# Substitutions in a minibinder against CcmA

The binder covered a mostly β-stranded surface of CcmA from Dethiobacter alkaliphilus, annotated as an integral membrane protein involved in cell shape determination. In the starting model of this 66-residue minibinder, its second and third strands lay along exposed target backbone, amid nonpolar side chains bordered by charged ones.

Target sequence: MKRKKVIKEDKILTVIGKETMIAGTLKGNSPVRIDGGVEGEVHIDSDIIIGEGAVIQANVKGHNIQVAGRVVGNIEASGKLEMLTTGVVEGDVSVHTLHVADGAMLTGNCSMQRAPERKEVQKKANT

Starting binder: SIPVLKSSGDNLNMLARGPMELTREGDELVIRFDRDRPATITLRDDDGETFTFSSEDPDVVRVRLQ

Predicted complex (target, then binder):
Amino acid sequence: MKRKKVIKEDKILTVIGKETMIAGTLKGNSPVRIDGGVEGEVHIDSDIIIGEGAVIQANVKGHNIQVAGRVVGNIEASGKLEMLTTGVVEGDVSVHTLHVADGAMLTGNCSMQRAPERKEVQKKANT
Amino acid sequence: SIPVLKSSGDNLNMLARGPMELTREGDELVIRFDRDRPATITLRDDDGETFTFSSEDPDVVRVRLQ
Repeated sequence: MKRKKVIKEDKILTVIGKETMIAGTLKGNSPVRIDGGVEGEVHIDSDIIIGEGAVIQANVKGHNIQVAGRVVGNIEASGKLEMLTTGVVEGDVSVHTLHVADGAMLTGNCSMQRAPERKEVQKKANT
Repeated sequence: SIPVLKSSGDNLNMLARGPMELTREGDELVIRFDRDRPATITLRDDDGETFTFSSEDPDVVRVRLQ
């Protein structure tokens, strides 16, 4: 019985299937579900669902990010990172809110961001 | 009695397992556990000190970041 979803699937406009491997950069501005592999970068100006069985070796940037698969790399969520039961994240994480489900595991350096403010943004990231 | 981590807010080495939610509220990290489910989190600050919290603590744990 499922408890809660951060991102509803009926809002997903793009699906990367389980047998698909992307080597490069995935960019977009609409919600995406990734069930396959990515090596490189994921930069979505919207919500991202990383499905069970997905293997992401990439820097991932999005608004709300839900992880049921495996991510090795840096994650930046402007909203919430939600790790589902099967989710594994290894790397640096920058988020305001982090949700870890039963069975999920996060290891790495985490930057817990303050609430958004109306201040000039300074560039601090090394990519 | 509120633990204080030496962190400028940029990097917290973290190992988290089980159901929890973490949110930053000002200079505090707020950790919310689910009742009745095992969960642990270990934080390491800039000086290498480690702090471990679990679902056996209160439902809400607060940690100050300095």

All structures and binding effects described here were computed, and none was measured. Each mutant was built on and compared with the working design, the best one up to that point.

## Mutant 1

The substitutions were p.Leu15Ile and p.Arg24His. Binder Leu15 had rested on target Met105. Binder Arg24 had hydrogen-bonded to the backbones of target His96 and Met112 and lain along Met112, Gln113 and the like-charged Arg114.

The modelled interface deteriorated, and the mutant could not be placed reliably. Histidine may have lacked arginine's reach, but either substitution could have been responsible.

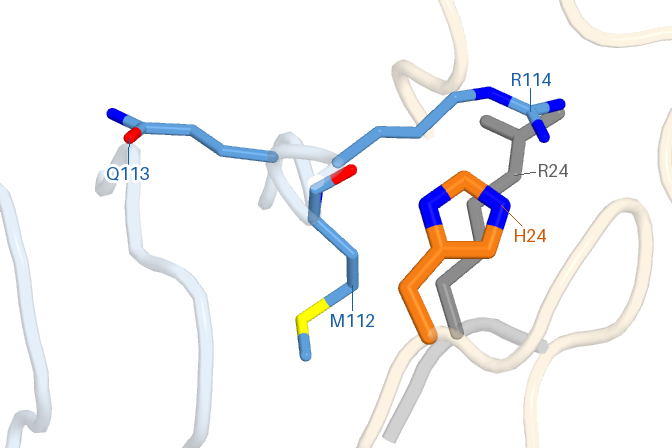
Position 24 in p.Arg24His near target Met112, Gln113 and Arg114, with the old side chain gray, the new one orange and target residues blue. These views use one predicted model apiece and draw its polar contacts as dashes; some don't hold up in repeat predictions, and the text doesn't count them.

## Mutant 2

Here p.Asp10Gly accompanied p.Leu12Met. Binder Asp10, in a loop, had only grazed target Cys110 and Ser111, while Leu12 in the second strand had paired with the Cys110 backbone.

The modelled interface improved greatly, and this became the working design. Gly10 formed a backbone hydrogen bond with target Met112; Met12 kept the Cys110 pairing and also leaned on Met112. Glycine's freedom probably let the strand pairing extend while flexible methionine added nonpolar contact, though their contributions were not separated.

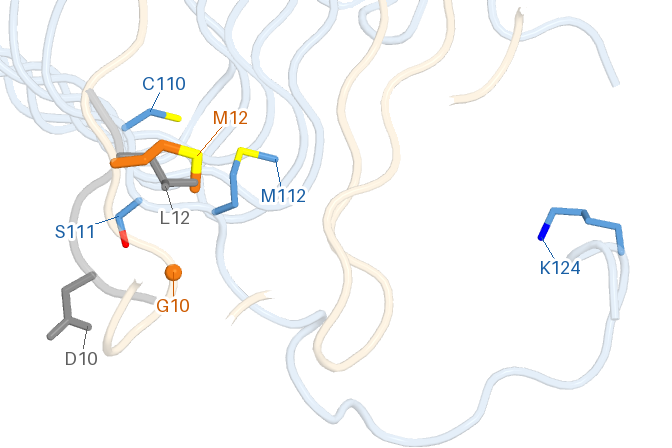
The substitutions p.Leu12Met and p.Asp10Gly beside target Cys110, Ser111 and Met112.

## Mutant 3

The pair p.Leu22Val and p.Arg24Gly altered the third strand. Binder Leu22 had met target Leu98 through both backbone and side chain, and Arg24 had spanned His96 and Met112 through Arg114.

Together they made the modelled interface deteriorate. Val22 kept the Leu98 contacts and reached target Met112, but Gly24 scarcely met the target, and binder Glu21 lost its salt bridge to target Lys80. The missing polar contacts plausibly outweighed what valine added.

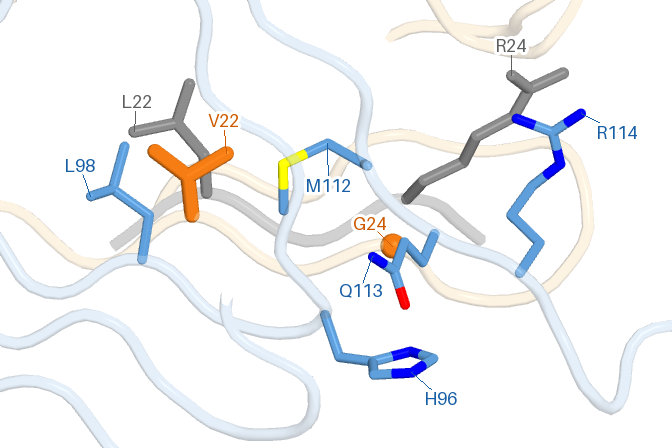
The substitutions p.Arg24Gly and p.Leu22Val with target His96, Leu98, Met112 and Arg114.

## Mutant 4

In p.Asn11Pro, proline replaced a second-strand asparagine that had hydrogen-bonded to target Ser111.

Deterioration of the modelled interface followed. Pro11 touched target Asn109 instead, and binder Leu22 gained contact with Met112, but the backbone bonds from binder Gly10 to Met112 and from Arg24 to His96 disappeared. Proline, with its constrained ring and no amide hydrogen, probably distorted the strand.

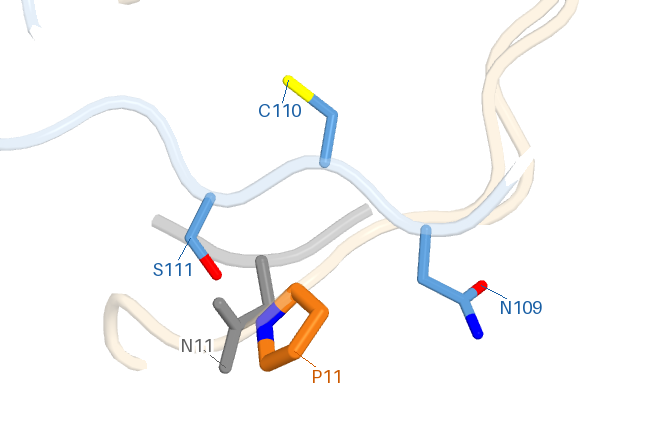
The substitution p.Asn11Pro beside target Asn109, Cys110 and Ser111.

## Mutant 5

This mutant combined p.Arg24Thr with p.Asp27Lys. Both original residues had lain near target Arg114, with Asp27 forming a salt bridge to it from a binder loop.

The modelled interface deteriorated. Thr24 touched target Met112 and bonded to the Gln113 backbone but lost the His96 pairing, while binder Thr23 gained contact with Thr97. Lys27 put a positive charge beside Arg114. Trading attraction for repulsion likely hurt, although the threonine may also have contributed.

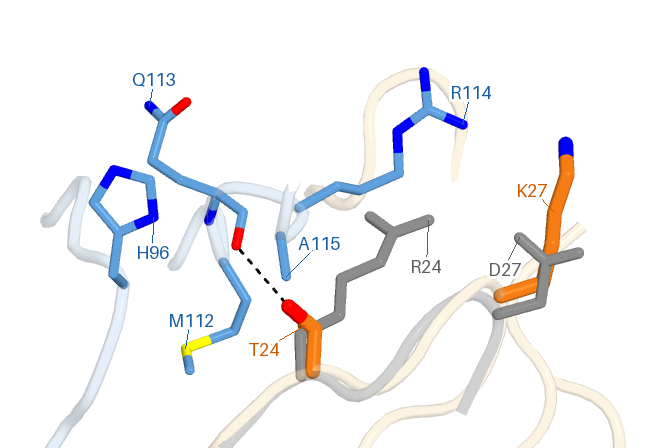
The substitutions p.Arg24Thr and p.Asp27Lys near target His96, Met112, Gln113 and Arg114.

## Mutant 6

With p.Asn11Asp, the binder's hydrogen-bonding partner for target Ser111 became an acid.

The modelled interface was essentially unchanged, and the working design stayed. Asp11 kept the bond and sat against Ser111. Unlike proline, aspartate resembles asparagine in shape and backbone behaviour, which probably explained the tolerance.

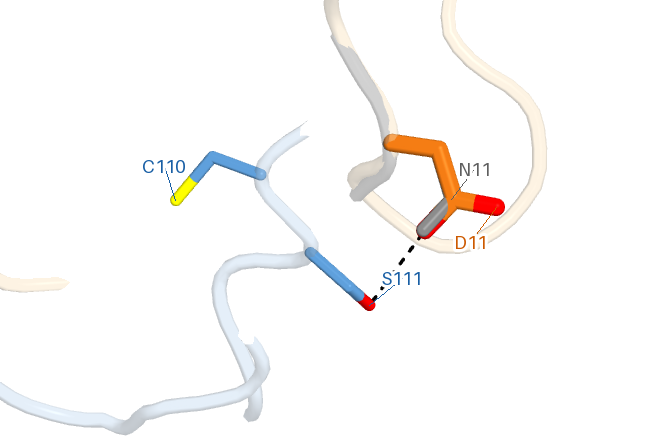
The substitution p.Asn11Asp beside target Cys110 and Ser111.

## Mutant 7

Next came p.Met20Lys and p.Arg24Leu. Binder Met20 had paired with the backbone of target Val100 and covered its side chain; Arg24 had bonded to His96 and Met112.

The modelled interface deteriorated severely, leaving no trustworthy binding arrangement. Lysine would bring charge to a nonpolar spot, and leucine has no side-chain hydrogen-bond donor, so either could have done the damage.

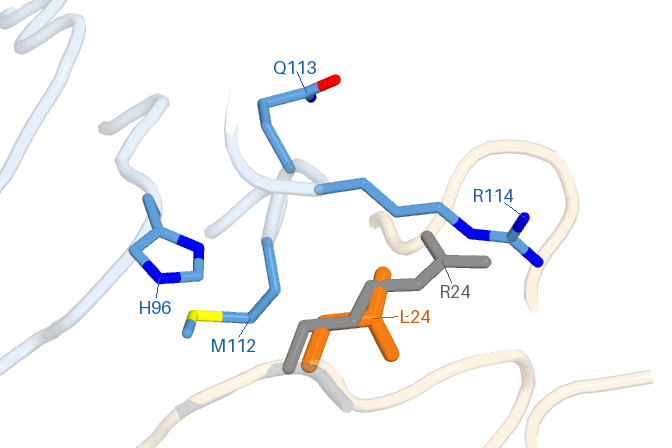
The substitution p.Arg24Leu with target His96, Met112, Gln113 and Arg114.

## Mutant 8

Aromatic rings entered through p.Glu21Tyr and p.Leu29Phe. Binder Glu21 had bridged to target Lys80 and touched Thr97, while Leu29 in the fourth strand had rested against Met112.

With these, the modelled interface deteriorated. Tyr21 lay against target His99 and hydrogen-bonded to it, and Phe29 still touched Met112. However, the Lys80 bridge was gone, as were binder Arg24's pairing with His96 and Asp27's bridge to Arg114. The added bulk may have shifted the binder.

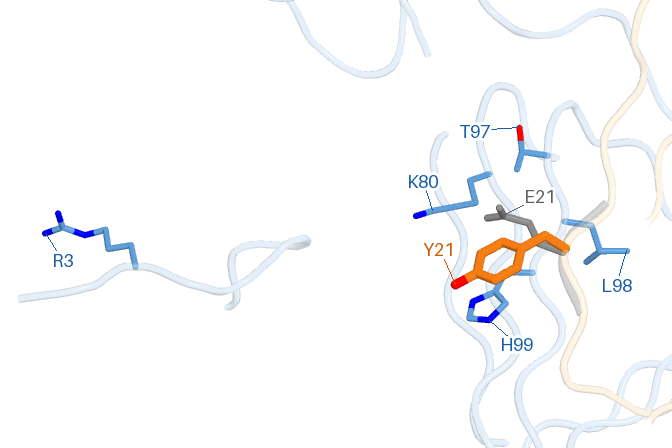
The substitution p.Glu21Tyr among target Lys80, Thr97 and His99.

## Mutant 9

Here p.Met14Phe was paired with p.Arg24Leu. Binder Met14 had nestled against target Leu106 and Cys110 and bonded to the Gly108 backbone, while Arg24 had linked His96 and Met112.

The modelled interface deteriorated sharply, and no dependable placement emerged. A rigid ring may have crowded methionine's space, but leucine at position 24, shared with mutant 7, was an equally plausible cause.

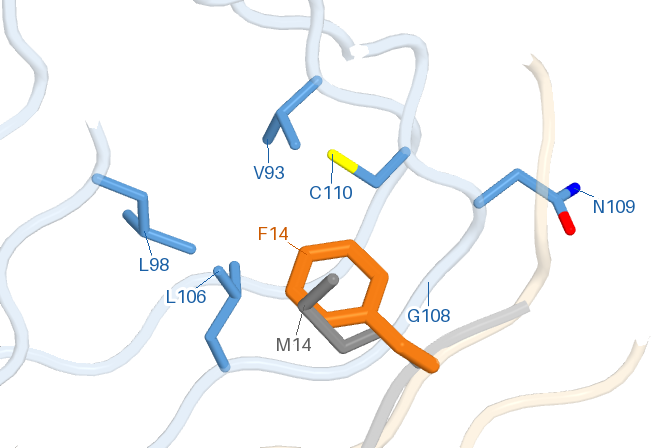
The substitution p.Met14Phe near target Leu106, Gly108 and Cys110.

## Mutant 10

The substitutions p.Arg17Ala and p.Glu21Gln each removed a charge. Binder Arg17 had lain over target Met105, and Glu21 had bridged to Lys80.

The result was a deterioration of the modelled interface. Ala17 merely brushed target Ala104, while Gln21 touched Thr97 and His99 without any salt bridge. Glutamine's similar shape suggested that charge mattered at position 21, though shortening Arg17 confounded the comparison.

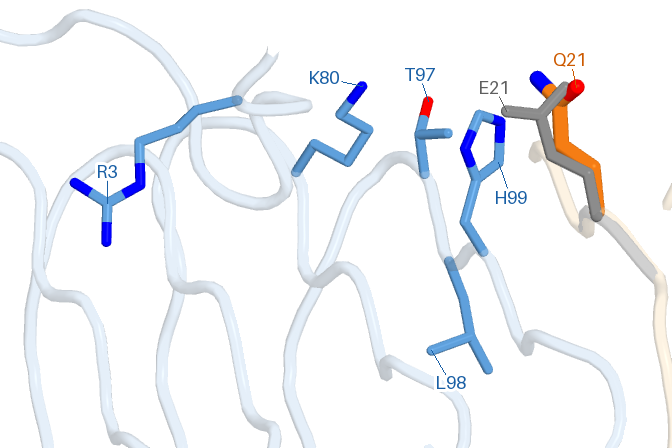
The substitution p.Glu21Gln among target Lys80, Thr97 and His99.

## Mutant 11

In p.Ala16Phe, a ring replaced a second-strand alanine whose backbone had paired with target Leu106.

The modelled interface improved, and the mutant became the working design. Phe16 settled against target Val100, Ala104 and Leu106, though the backbone bond was lost. Binder Met14 exchanged its Leu106 and Gly108 contacts for Met112, and Arg17 left Met105. Binder Pro19 reached Ala101, and Glu21 bonded to His99. Covering a nonpolar patch that alanine had left open apparently outweighed the losses.

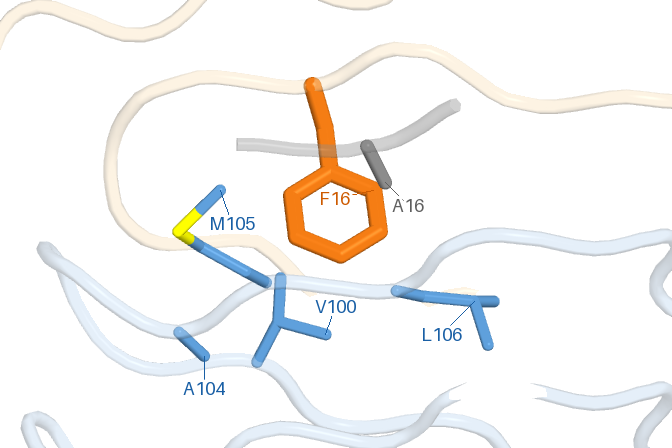
The substitution p.Ala16Phe against target Val100, Ala104 and Leu106.

## Mutant 12

The substitution p.Gly18Leu fell in the loop between the second and third strands, where glycine had only skimmed target Val100, Ala101 and Asp102.

The modelled interface deteriorated drastically, and the binder's position became uncertain. The sparse original contacts did not explain this; the turn may have needed glycine's backbone angles or lacked room for leucine.

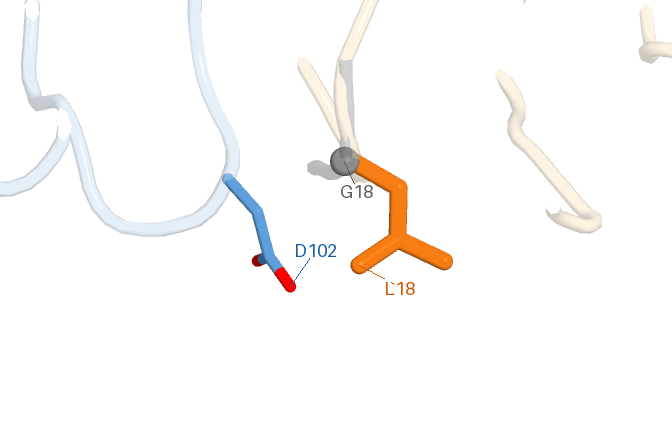
The substitution p.Gly18Leu near target Asp102.

## Mutant 13

Another loop glycine was replaced in p.Gly26Trp. Its backbone had hydrogen-bonded to target Arg114.

The modelled interface held about level, so the working design was retained. Trp26 lost the bond and made only glancing contact with Arg114, suggesting that this position had room to spare and contributed little.

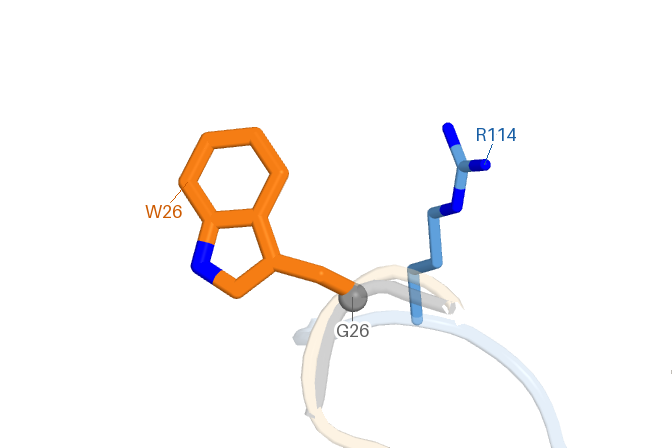
The substitution p.Gly26Trp near target Arg114.

## Mutant 14

The single substitution p.Glu21Trp replaced a glutamate that had bridged to target Lys80, touched Thr97 and His99, and hydrogen-bonded to His99.

A large deterioration of the modelled interface resulted. Trp21 preserved the His99 interactions but lost Lys80 and Thr97, and binder Pro19 parted from Ala101. As with tyrosine and glutamine, contact with His99 apparently could not replace the salt bridge; tryptophan's bulk may have added to the cost.

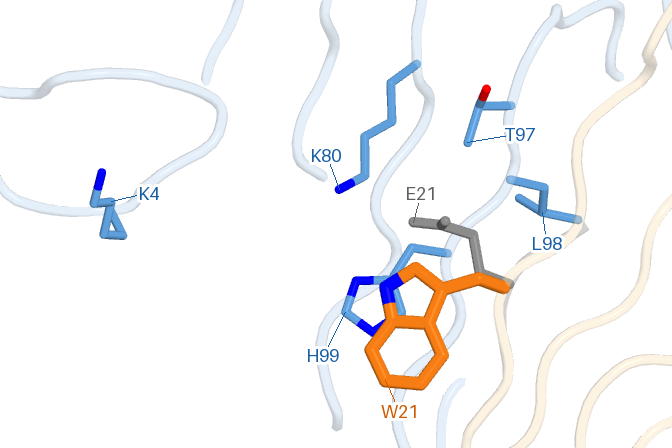
The substitution p.Glu21Trp among target Lys80, Thr97 and His99.

## Mutant 15

With p.Leu22Glu, an acid replaced the leucine that had lain against target Leu98 and paired with its backbone.

The modelled interface deteriorated heavily. Glu22 kept the backbone bond but lost the side-chain contact, probably because a carboxylate was poorly suited to these nonpolar surroundings.

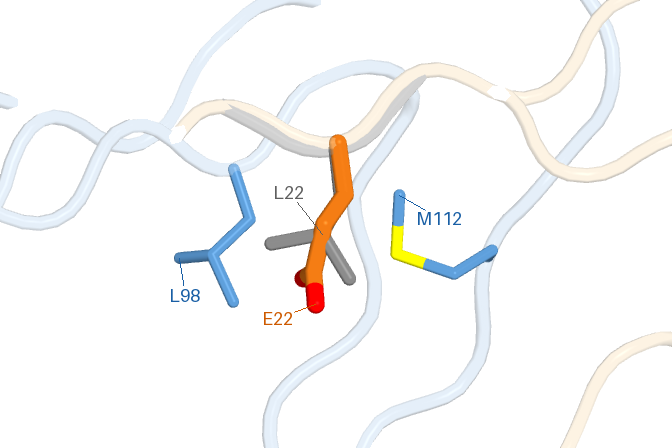
The substitution p.Leu22Glu near target Leu98 and Met112.

## Mutant 16

This mutant carried p.Leu22His and p.Leu29Val. Binder Leu22 had contacted target Leu98, and Leu29 had contacted Met112.

The modelled interface deteriorated so far that no credible complex was predicted. Polar histidine and shorter valine may both have weakened the nonpolar contact, but their effects could not be separated.

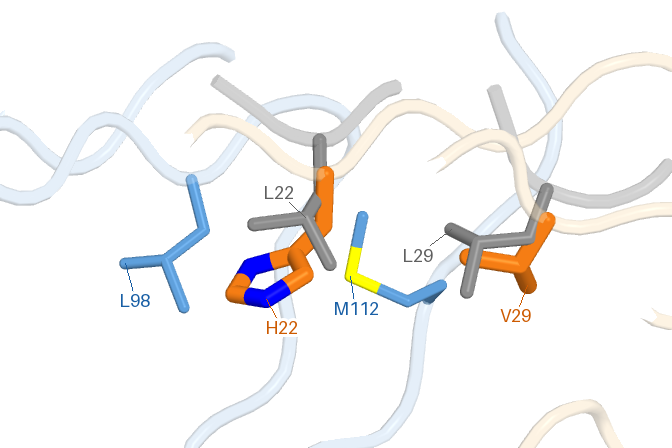
The substitutions p.Leu22His and p.Leu29Val near target Leu98 and Met112.

## The final design

Mutant 11 was the best overall, carrying p.Asp10Gly, p.Leu12Met and p.Ala16Phe. Its interface was predicted with confidence and was greatly improved over the start. In this model, binder Arg37 also formed a salt bridge with target Asp102.

Final binder: SIPVLKSSGGNMNMLFRGPMELTREGDELVIRFDRDRPATITLRDDDGETFTFSSEDPDVVRVRLQ

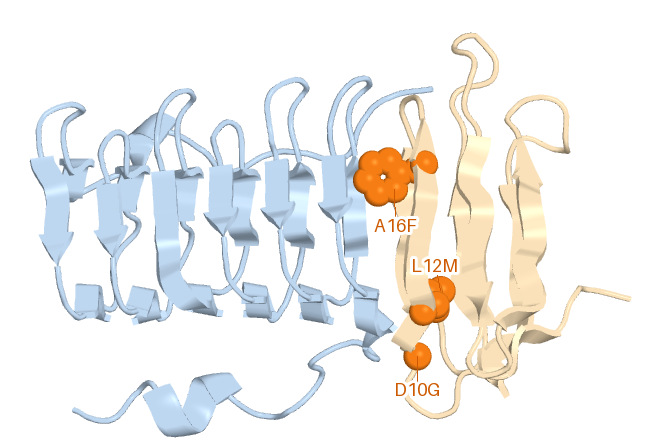
The whole final complex, with the target pale blue, the binder pale orange and side chains differing from the start as orange spheres.

## What the predictions favored

The predictions favored backbone pairing on both sides of a nonpolar patch: binder positions 10 and 12 with target Met112 and Cys110, and positions 20, 22 and 24 with Val100, Leu98 and His96. Glycine at 10 and methionine at 12 were favored as a pair. Among hydrophobic side chains, the models preferred phenylalanine at 16 over target Val100, Ala104 and Leu106, and leucine at 22 against Leu98. Met14, Met20 and Leu29 were retained, though none was tested alone.

At the rim, the predictions favored an acid at 21 for target Lys80 and, less conclusively, at 27 for Arg114. Every mutant lacking binder Arg24 fared worse despite the nearby like charge, although each carried another substitution. Position 11 accepted asparagine or aspartate, and 26 tolerated tryptophan. The models argued against proline at 11, leucine in place of Gly18, losing the charge at 21, and charged or polar side chains at 22.